# Nanobody recognition of the maintenance system killer protein

The target was the maintenance system killer protein: MQRTAYHINEVLKLLDKAKDDGATVNMKAWTQDGQTIDYTGWLVRGGSWRGGFHRLVNPANGEVRTVPDIFIFNFLGKPVYL

The starting nanobody, numbered sequentially along its chain, was: QVQLQESGGGLVQAGGSLRLSCKASGITLSTYVTTWYRQAPGKERELVALILTSGKTRTVDSVKGRFTISRDNVQNTVYLEMNNLKPEDTAVYYCNAKNTYTDEDYWGQGTQVTVSS

Here is the predicted structure of the unmutated complex.
């Protein structure tokens, strides 16, 4: 069955699984100013469910970004709804 | 002193409308992400809608098409316009202002919305 969208809670579980598996993710999120950042090929370092964020690491250069969960709008090429 | 003050709640019949206001003092809301949350008794607090500093908005699917978030920069106020209200919308509605660059996070005390059938 072809998936058409992800609920944010599904994405958060998949991010935690990716962290545990050492897998990269394919997602996009906004900055608070509305710019788009593409995290394709990034690893998940950690997060805080209570804090509402995850940390992503670019394996190519070690760059770390803290991504608010509710800013994630695309996951595996599909829309993320809240 | 930073203060967020929600207003506009009340009792309304199903199908009715309300507009909630979140007026800020001590900060300028246009430099914060402003988010409406709601919490019904016995349930976890849930996101309703947010507005980015750019003015871009995001609304949860359960209220999409019925609720609209907006900001008036002159009045330093964020609104939640709620139309076609349903009993399941009954909750305390909270305003949150967050700046992800400074880690500031401010909350109002909430306003009650009660939708009767």
């Amino acid at each position: 069955m072809q998936r058409t969208a992800y609920h944010i809670n599904e994405v958060l579980k998949l991010l935690d699984k990716a962290k545990d598996d050492g897998a990269t993710v394919n997602m996009k999120a906004w900055t608070q100013d509305g710019q788009t950042i593409d995290y394709t090929g990034w690893l998940v370092r950690g997060g805080s469910w209570r804090g509402g964020f995850h940390r992503l690491v670019n394996p190519a250069n070690g760059e770390v970004r803290t991504v608010p969960d509710i800013f994630i709008f695309n996951f595996l090429g599909k829309p993320v709804y809240l | 002193q930073v203060q967020l003050q929600e207003s506009g709640g009340g009792l309304v019949q199903a199908g009715g409308s309300l507009r909630l206001s979140c007026k800020a003092s001590g900060i300028t809301l246009s430099t914060y992400v402003t988010t409406w949350y709601r919490q019904a008794p016995g349930k976890e607090r849930e996101l309703v809608a947010l507005i980015l500093t750019s003015g871009k908005t995001r609304t949860v699917d359960s209220v999409k098409g019925r609720f609209t978030i907006s900001r008036d920069n002159v009045q330093n106020t964020v609104y939640l316009e709620m139309n076609n209200l349903k009993p399941e919308d009954t909750a305390v509605y909270y305003c949150n202002a967050k700046n992800t660059y400074t880690d500031e996070d401010y909350w109002g005390q909430g306003t009650q919305v009660t939708v009767s059938s």

All structures and binding changes below were computed, not measured, and come from a model's assessment of each variant's interface.

## Variant 1

Three substitutions, V to G at position 33, L to I at position 50 and R to V at position 58, were together predicted to be very harmful. The variant could not be placed reliably on the target.

In the starting design, V33 in CDR1 lay against target Q32 and F71, and L50 in CDR2 against target I70. R58, also in CDR2, rested on target W30, F73 and L82 while hydrogen bonding to the backbone of I70, I72 and V80. Valine has neither arginine's reach nor its side-chain donors, a plausible source of the loss.

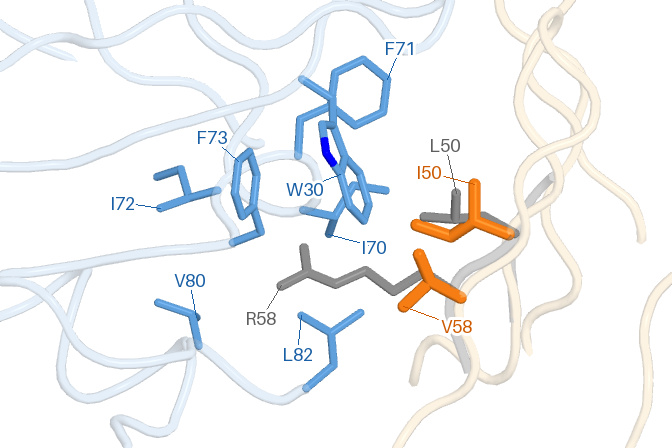
R to V at 58 and L to I at 50, overlaid on the earlier pose near target W30, I70 and L82, with old side chains gray, new ones orange and target residues blue. The close-ups each come from a single predicted structure, whose polar contacts are dashed; only those that persist from model to model count as bonds in the text.

## Variant 2

L to F at position 50 with L to D at position 52 was predicted to be harmful. No dependable pose emerged. The binder's L52 had covered target W30, Q32 and F71, a largely aromatic patch that would probably compensate poorly for stripping water from a carboxylate.

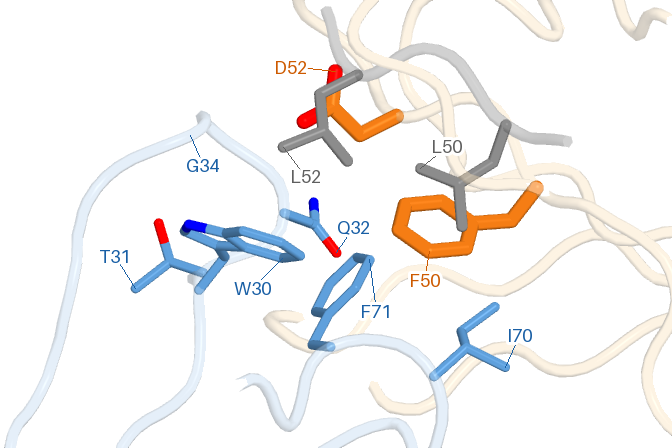
L to D at 52 and L to F at 50, with target W30, I70 and F71.

## Variant 3

In CDR3, T to V at position 100 and Y to D at position 101 were predicted to be helpful, and this variant became the current lead.

V100 gave up threonine's side-chain hydrogen bond to target Q32 but kept the backbone one, and its nonpolar side chain settled against target Q32, P68 and F71. Y101 had leaned on Q32 and bonded to target D33; D101 bonded to Q32 instead, as did the binder's N99. The loop appeared to gain hydrophobic contact while still satisfying the glutamine.

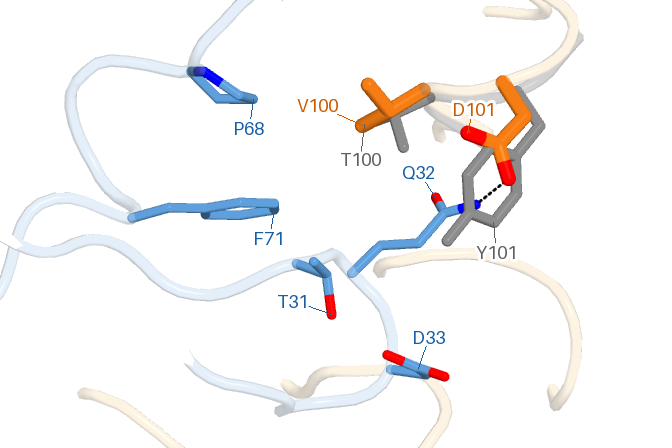
T to V at 100 and Y to D at 101, with target Q32, D33, P68 and F71.

## Variant 4

Combining R to I at position 58 with D to S at position 101 gave a variant for which the change was predicted to be very harmful. Its placement was uncertain. Isoleucine could not reproduce arginine's bonds to the target backbone, and serine may have been too short to reach target Q32.

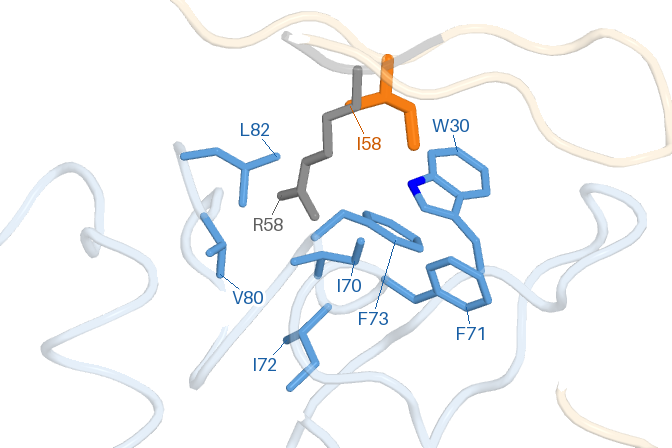
R to I at 58, with target W30, I70, I72 and V80.

## Variant 5

L to A at position 52, paired with V to I at position 100, was predicted to be harmful.

A52 only grazed target W30 and Q32, and both substituted positions lost target F71, although the binder's L50 picked it up. The binder's S54 also lost its contact and backbone-directed hydrogen bond with target D33. A methyl group probably left the aromatic patch underfilled.

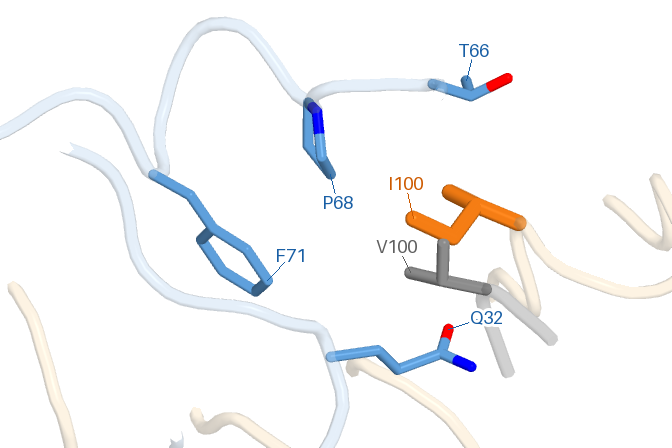
V to I at 100, with target Q32, P68 and F71.

## Variant 6

The prediction for L to G at position 52 and R to P at position 58 was that they would be very harmful. The model found no convincing arrangement. Glycine removed the side chain covering target W30 and F71, while proline removed arginine's donors and may have distorted the binder's backbone.

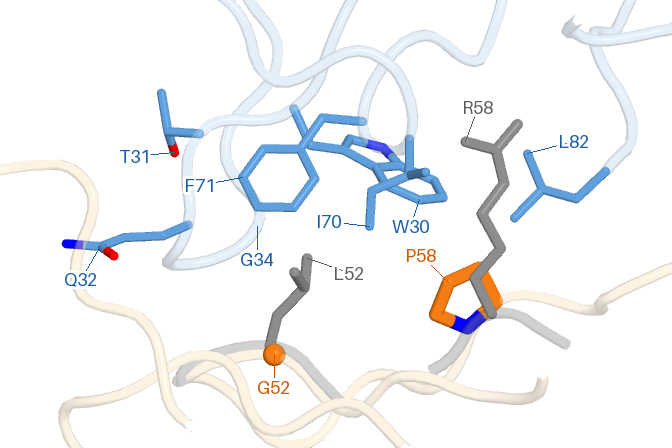
R to P at 58 and L to G at 52, overlaid on the earlier pose near target W30, F71 and L82.

## Variant 7

Neighboring substitutions in CDR2, T to I at position 53 and S to T at position 54, were predicted to be harmful.

T54 preserved serine's contacts with target D33. I53 kept the backbone-to-backbone bond with target Q32 but lacked the hydroxyl that had also bonded to that residue's backbone. This loss may have mattered, as may the binder's V100 parting from target F71.

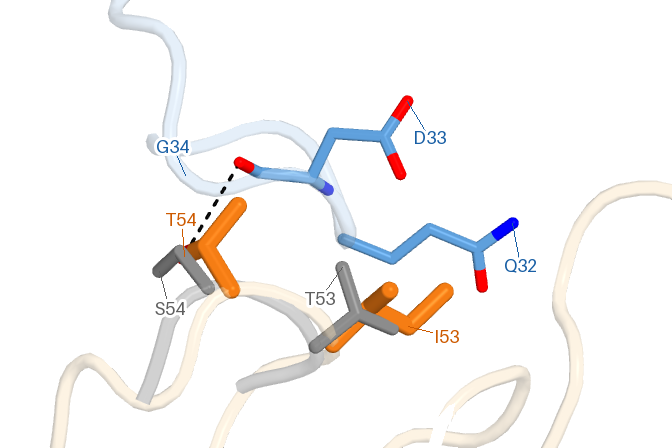
S to T at 54 and T to I at 53, with target Q32, D33 and G34.

## Variant 8

L to V at position 52, paired with V to I at position 100, was predicted to be helpful. Both were carried forward in the current lead.

V52 released target Q32 but held W30 and F71, and I100 retained valine's contacts. The binder's K56 gained contact with target G34 and a bond to its backbone. Variant 5 differed only in having alanine at 52, so valine was the better of the two there, presumably because it still reached F71.

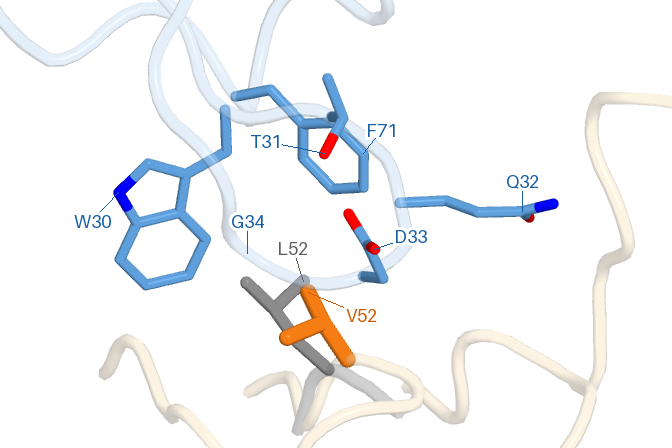
L to V at 52, with target W30, Q32 and F71.

## Variant 9

Two CDR3 substitutions, K to S at position 98 and I to V at position 100, were predicted to be harmful.

Position 98 made only marginal contact with either side chain. V100 kept its backbone bond to target Q32 but exchanged its packing on Q32, P68 and F71 for target T66. Valine had reached those residues in variant 3, so losing K98 may have altered how the loop sat.

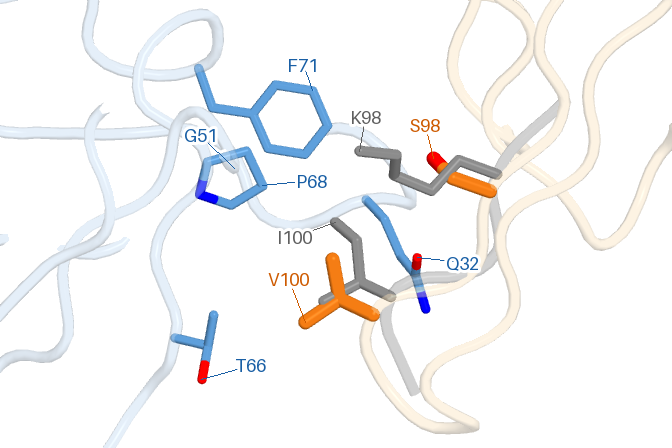
I to V at 100 and K to S at 98, with target Q32, T66, P68 and F71.

## Variant 10

L to R at position 50, K to R at position 56 and R to L at position 58 made a set predicted to be very harmful. No trustworthy complex was obtained. R50 brought charge to a position that had faced hydrophobic target I70 and F71, and new arginines nearby apparently could not stand in for the binder's R58.

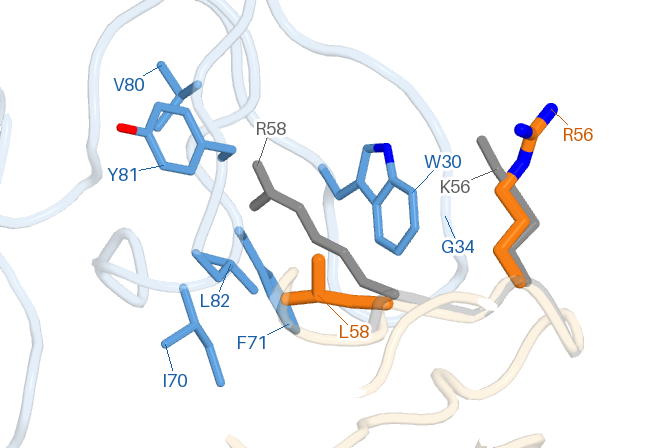
R to L at 58 and K to R at 56, overlaid on the earlier pose near target W30, G34 and L82.

## Variant 11

With V to Q at position 52 and T to R at position 53, the change was predicted to be very harmful.

Q52 bonded to the backbone of target T31 but abandoned W30 and F71. R53 formed a salt bridge with target D33 while losing threonine's side-chain bond to the Q32 backbone. The binder's S54 and K56 also lost their bonds to the target backbone. The new polar interactions seemingly did not repay the lost ones and the missing aromatic contact.

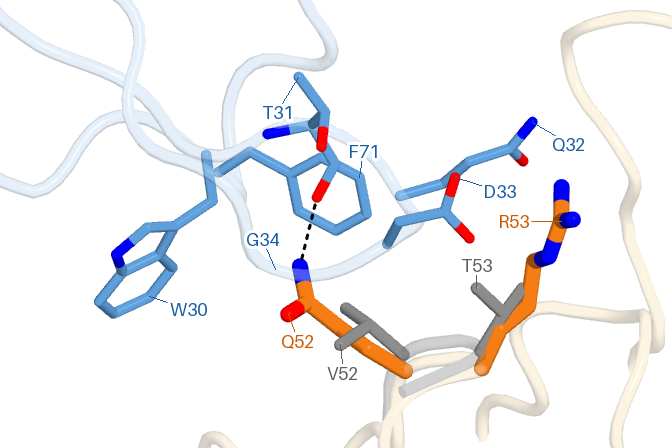
V to Q at 52 and T to R at 53, with target W30, T31, D33 and F71.

## Variant 12

R to V at position 58, this time with N to D at position 99, was predicted to be very harmful. The binding mode was left unresolved. Besides the loss of arginine, aspartate removed the amide donor from a binder position that had bonded to target Q32.

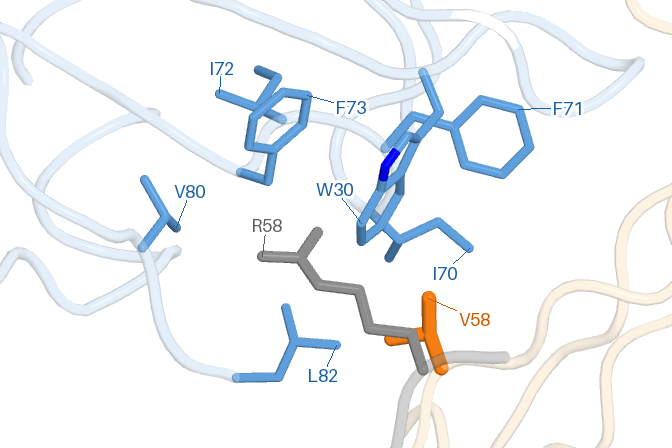
R to V at 58, with target W30, I70, I72 and V80.

## Variant 13

T to A at position 35, V to F at position 52 and S to K at position 54 were jointly predicted to be helpful. All three entered the current lead.

F52 kept target W30 and F71 and extended across T31, Q32 and G34. K54 exchanged serine's bond to the backbone of target D33 for a salt bridge with its carboxylate. Position 35, in CDR1, had no consistent target contact before or after. Broader coverage and complementary charge may have outweighed the loss of binder L47's contact with target L82 and binder K56's bond to target G34.

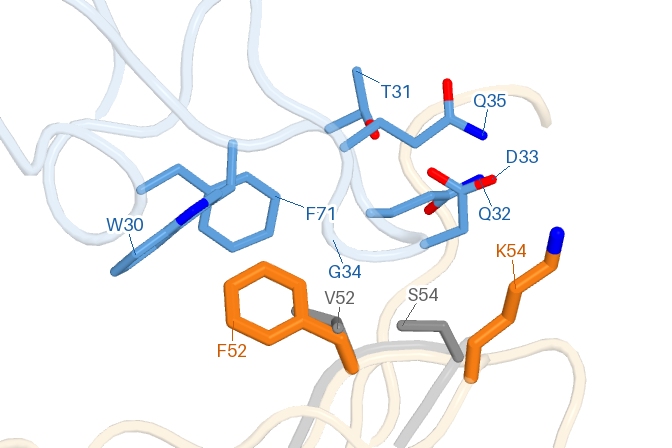
V to F at 52 and S to K at 54, with target W30, Q32, D33 and F71.

## Variant 14

Changing F to A at position 52 and T to K at position 53 was predicted to be very harmful.

A52 touched only target W30, and the binder's L50 took up contact with W30 and F71, apparently an inadequate replacement for the ring. K53 lost threonine's side-chain bond and lay against target D33 without forming a salt bridge, while the bridge from binder K54 disappeared.

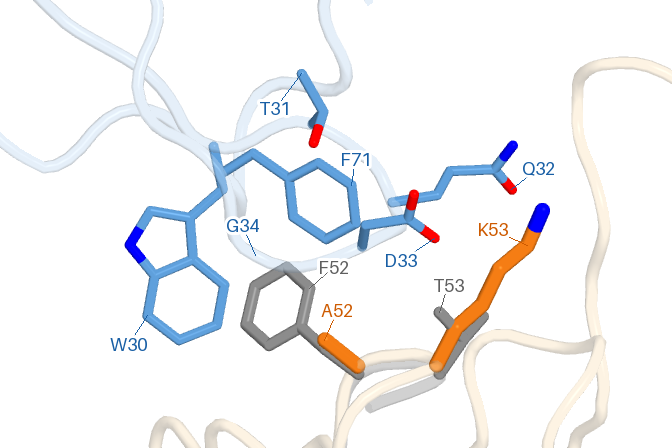
F to A at 52 and T to K at 53, with target W30, Q32, D33 and F71.

## Variant 15

The pairing of T to Y at position 53 with K to V at position 56 was predicted to be very harmful. The model could not settle on a pose. Tyrosine probably could not put its hydroxyl where threonine's had met the target Q32 backbone, and valine may have fallen short of target W30 and G34.

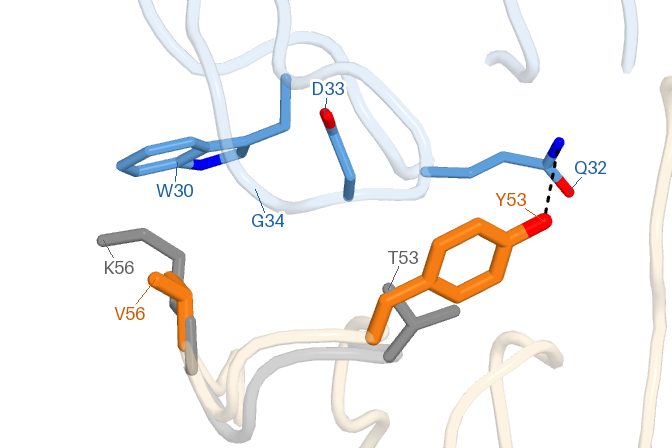
T to Y at 53 and K to V at 56, with target W30, Q32 and G34.

## Variant 16

K to H at position 56 and N to H at position 99 were predicted to be very harmful.

H56 retained lysine's contacts with target W30 and G34, whereas H99 merely brushed target Q32, losing asparagine's hydrogen bond. That bond may have contributed, but the contacts did not fully explain so large a decline.

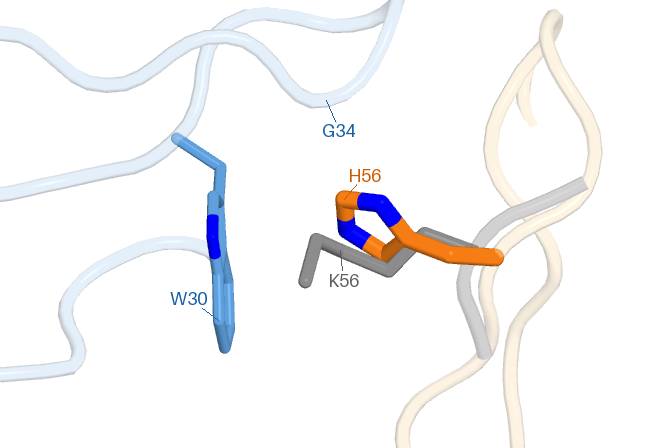
K to H at 56, with target W30 and G34.

## Variant 17

K to Y at position 56, R to L at position 58 and I to T at position 100 were, as a group, predicted to be very harmful.

Y56 left target W30 and scarcely met D33 and G34. L58 kept only W30, losing all of arginine's bonds to the target backbone, and the binder's framework D61 detached from target Y81 and L82. T100 replaced packing on target Q32 with a hydrogen bond, and binder D103 gained a salt bridge to target R55. The pattern suggested that R58 had helped secure the target's C-terminal end.

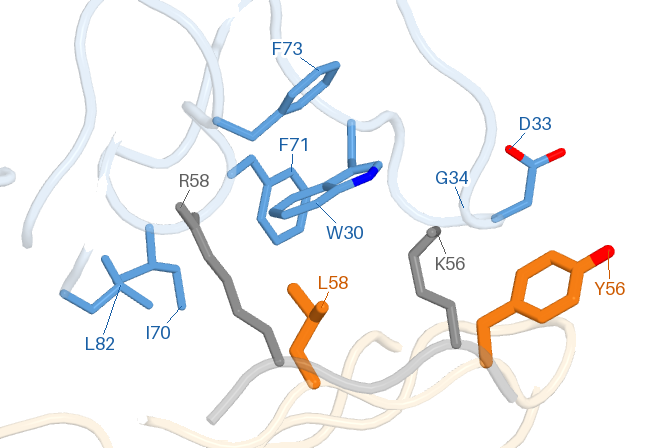
R to L at 58 and K to Y at 56, with target W30, G34, F73 and L82.

## Variant 18

The combination of F to W at position 52, I to L at position 100 and D to F at position 101 was predicted to be very harmful.

W52 still covered target W30 and F71 and bonded to the T31 backbone, and L100 matched isoleucine's contacts. F101 lay against target Q32 but could not hydrogen bond as aspartate had. The binder's K54 lost its salt bridge and its R58 lost target F73, so the added bulk may have disturbed the surrounding fit.

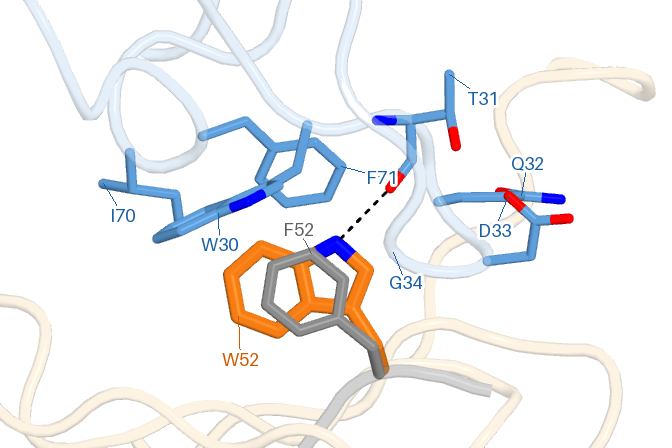
F to W at 52, with target W30, T31, D33 and F71.

## Variant 19

R to Q at position 58 alongside D to Y at position 101 was predicted to be very harmful.

Although glutamine can donate hydrogen bonds, Q58 made none to the target and touched only W30, suggesting that arginine's length and guanidinium group both mattered. Y101 rested on target Q32 without bonding to it. Binder F52 also lost target T31, and binder I100 lost its packing on Q32.

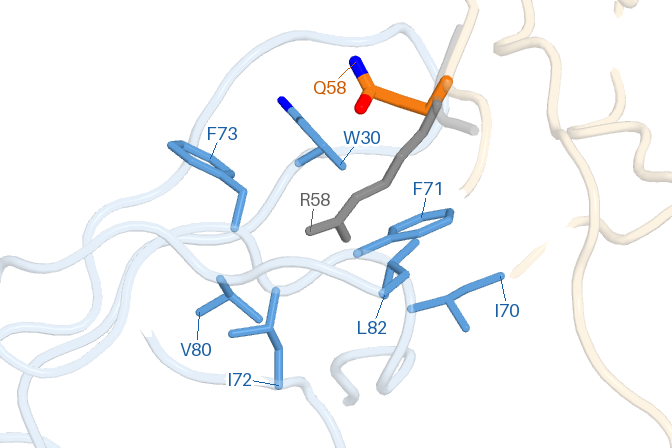
R to Q at 58, with target W30, I70, I72 and V80.

## The resulting design

Variant 13 was the best design overall, with a confidently modelled interface and much better predicted binding than the start. It carried T to A at position 35, L to F at position 52, S to K at position 54, T to I at position 100 and Y to D at position 101.

Its sequence was: QVQLQESGGGLVQAGGSLRLSCKASGITLSTYVTAWYRQAPGKERELVALIFTKGKTRTVDSVKGRFTISRDNVQNTVYLEMNNLKPEDTAVYYCNAKNIDTDEDYWGQGTQVTVSS

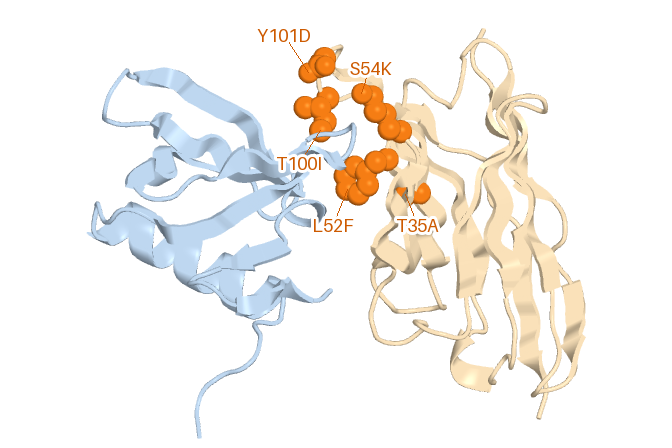
The final complex, with the target pale blue, the binder pale orange and side chains that differ from the start as orange spheres.

## What the predictions favored

The predictions most consistently favored arginine at binder position 58, spanning target W30, F73 and L82 and bonding to the backbone of I70, I72 and V80. Every variant lacking it fared far worse, although each also carried other substitutions.

At position 52, they favored a hydrophobic side chain reaching both target W30 and F71, with phenylalanine in the best design. Very small or polar residues appeared only in poorer variants, as did tryptophan. The binder's V33, L47 and L50 supplied further nonpolar contact with target F71 and I70, while its V60 and D61 held the target's C-terminal end.

Around target Q32, the preferred arrangement was threonine at 53, hydrogen-bonding side chains at 99 and 101, and a branched nonpolar residue at 100 that also reached target P68. Lysine at 54 complemented target D33, and lysine at 56 covered target W30 and G34. The predictions argued against bulkier residues at 53, aromatic residues at 101, and gaining a salt bridge at the expense of backbone hydrogen bonds and aromatic packing.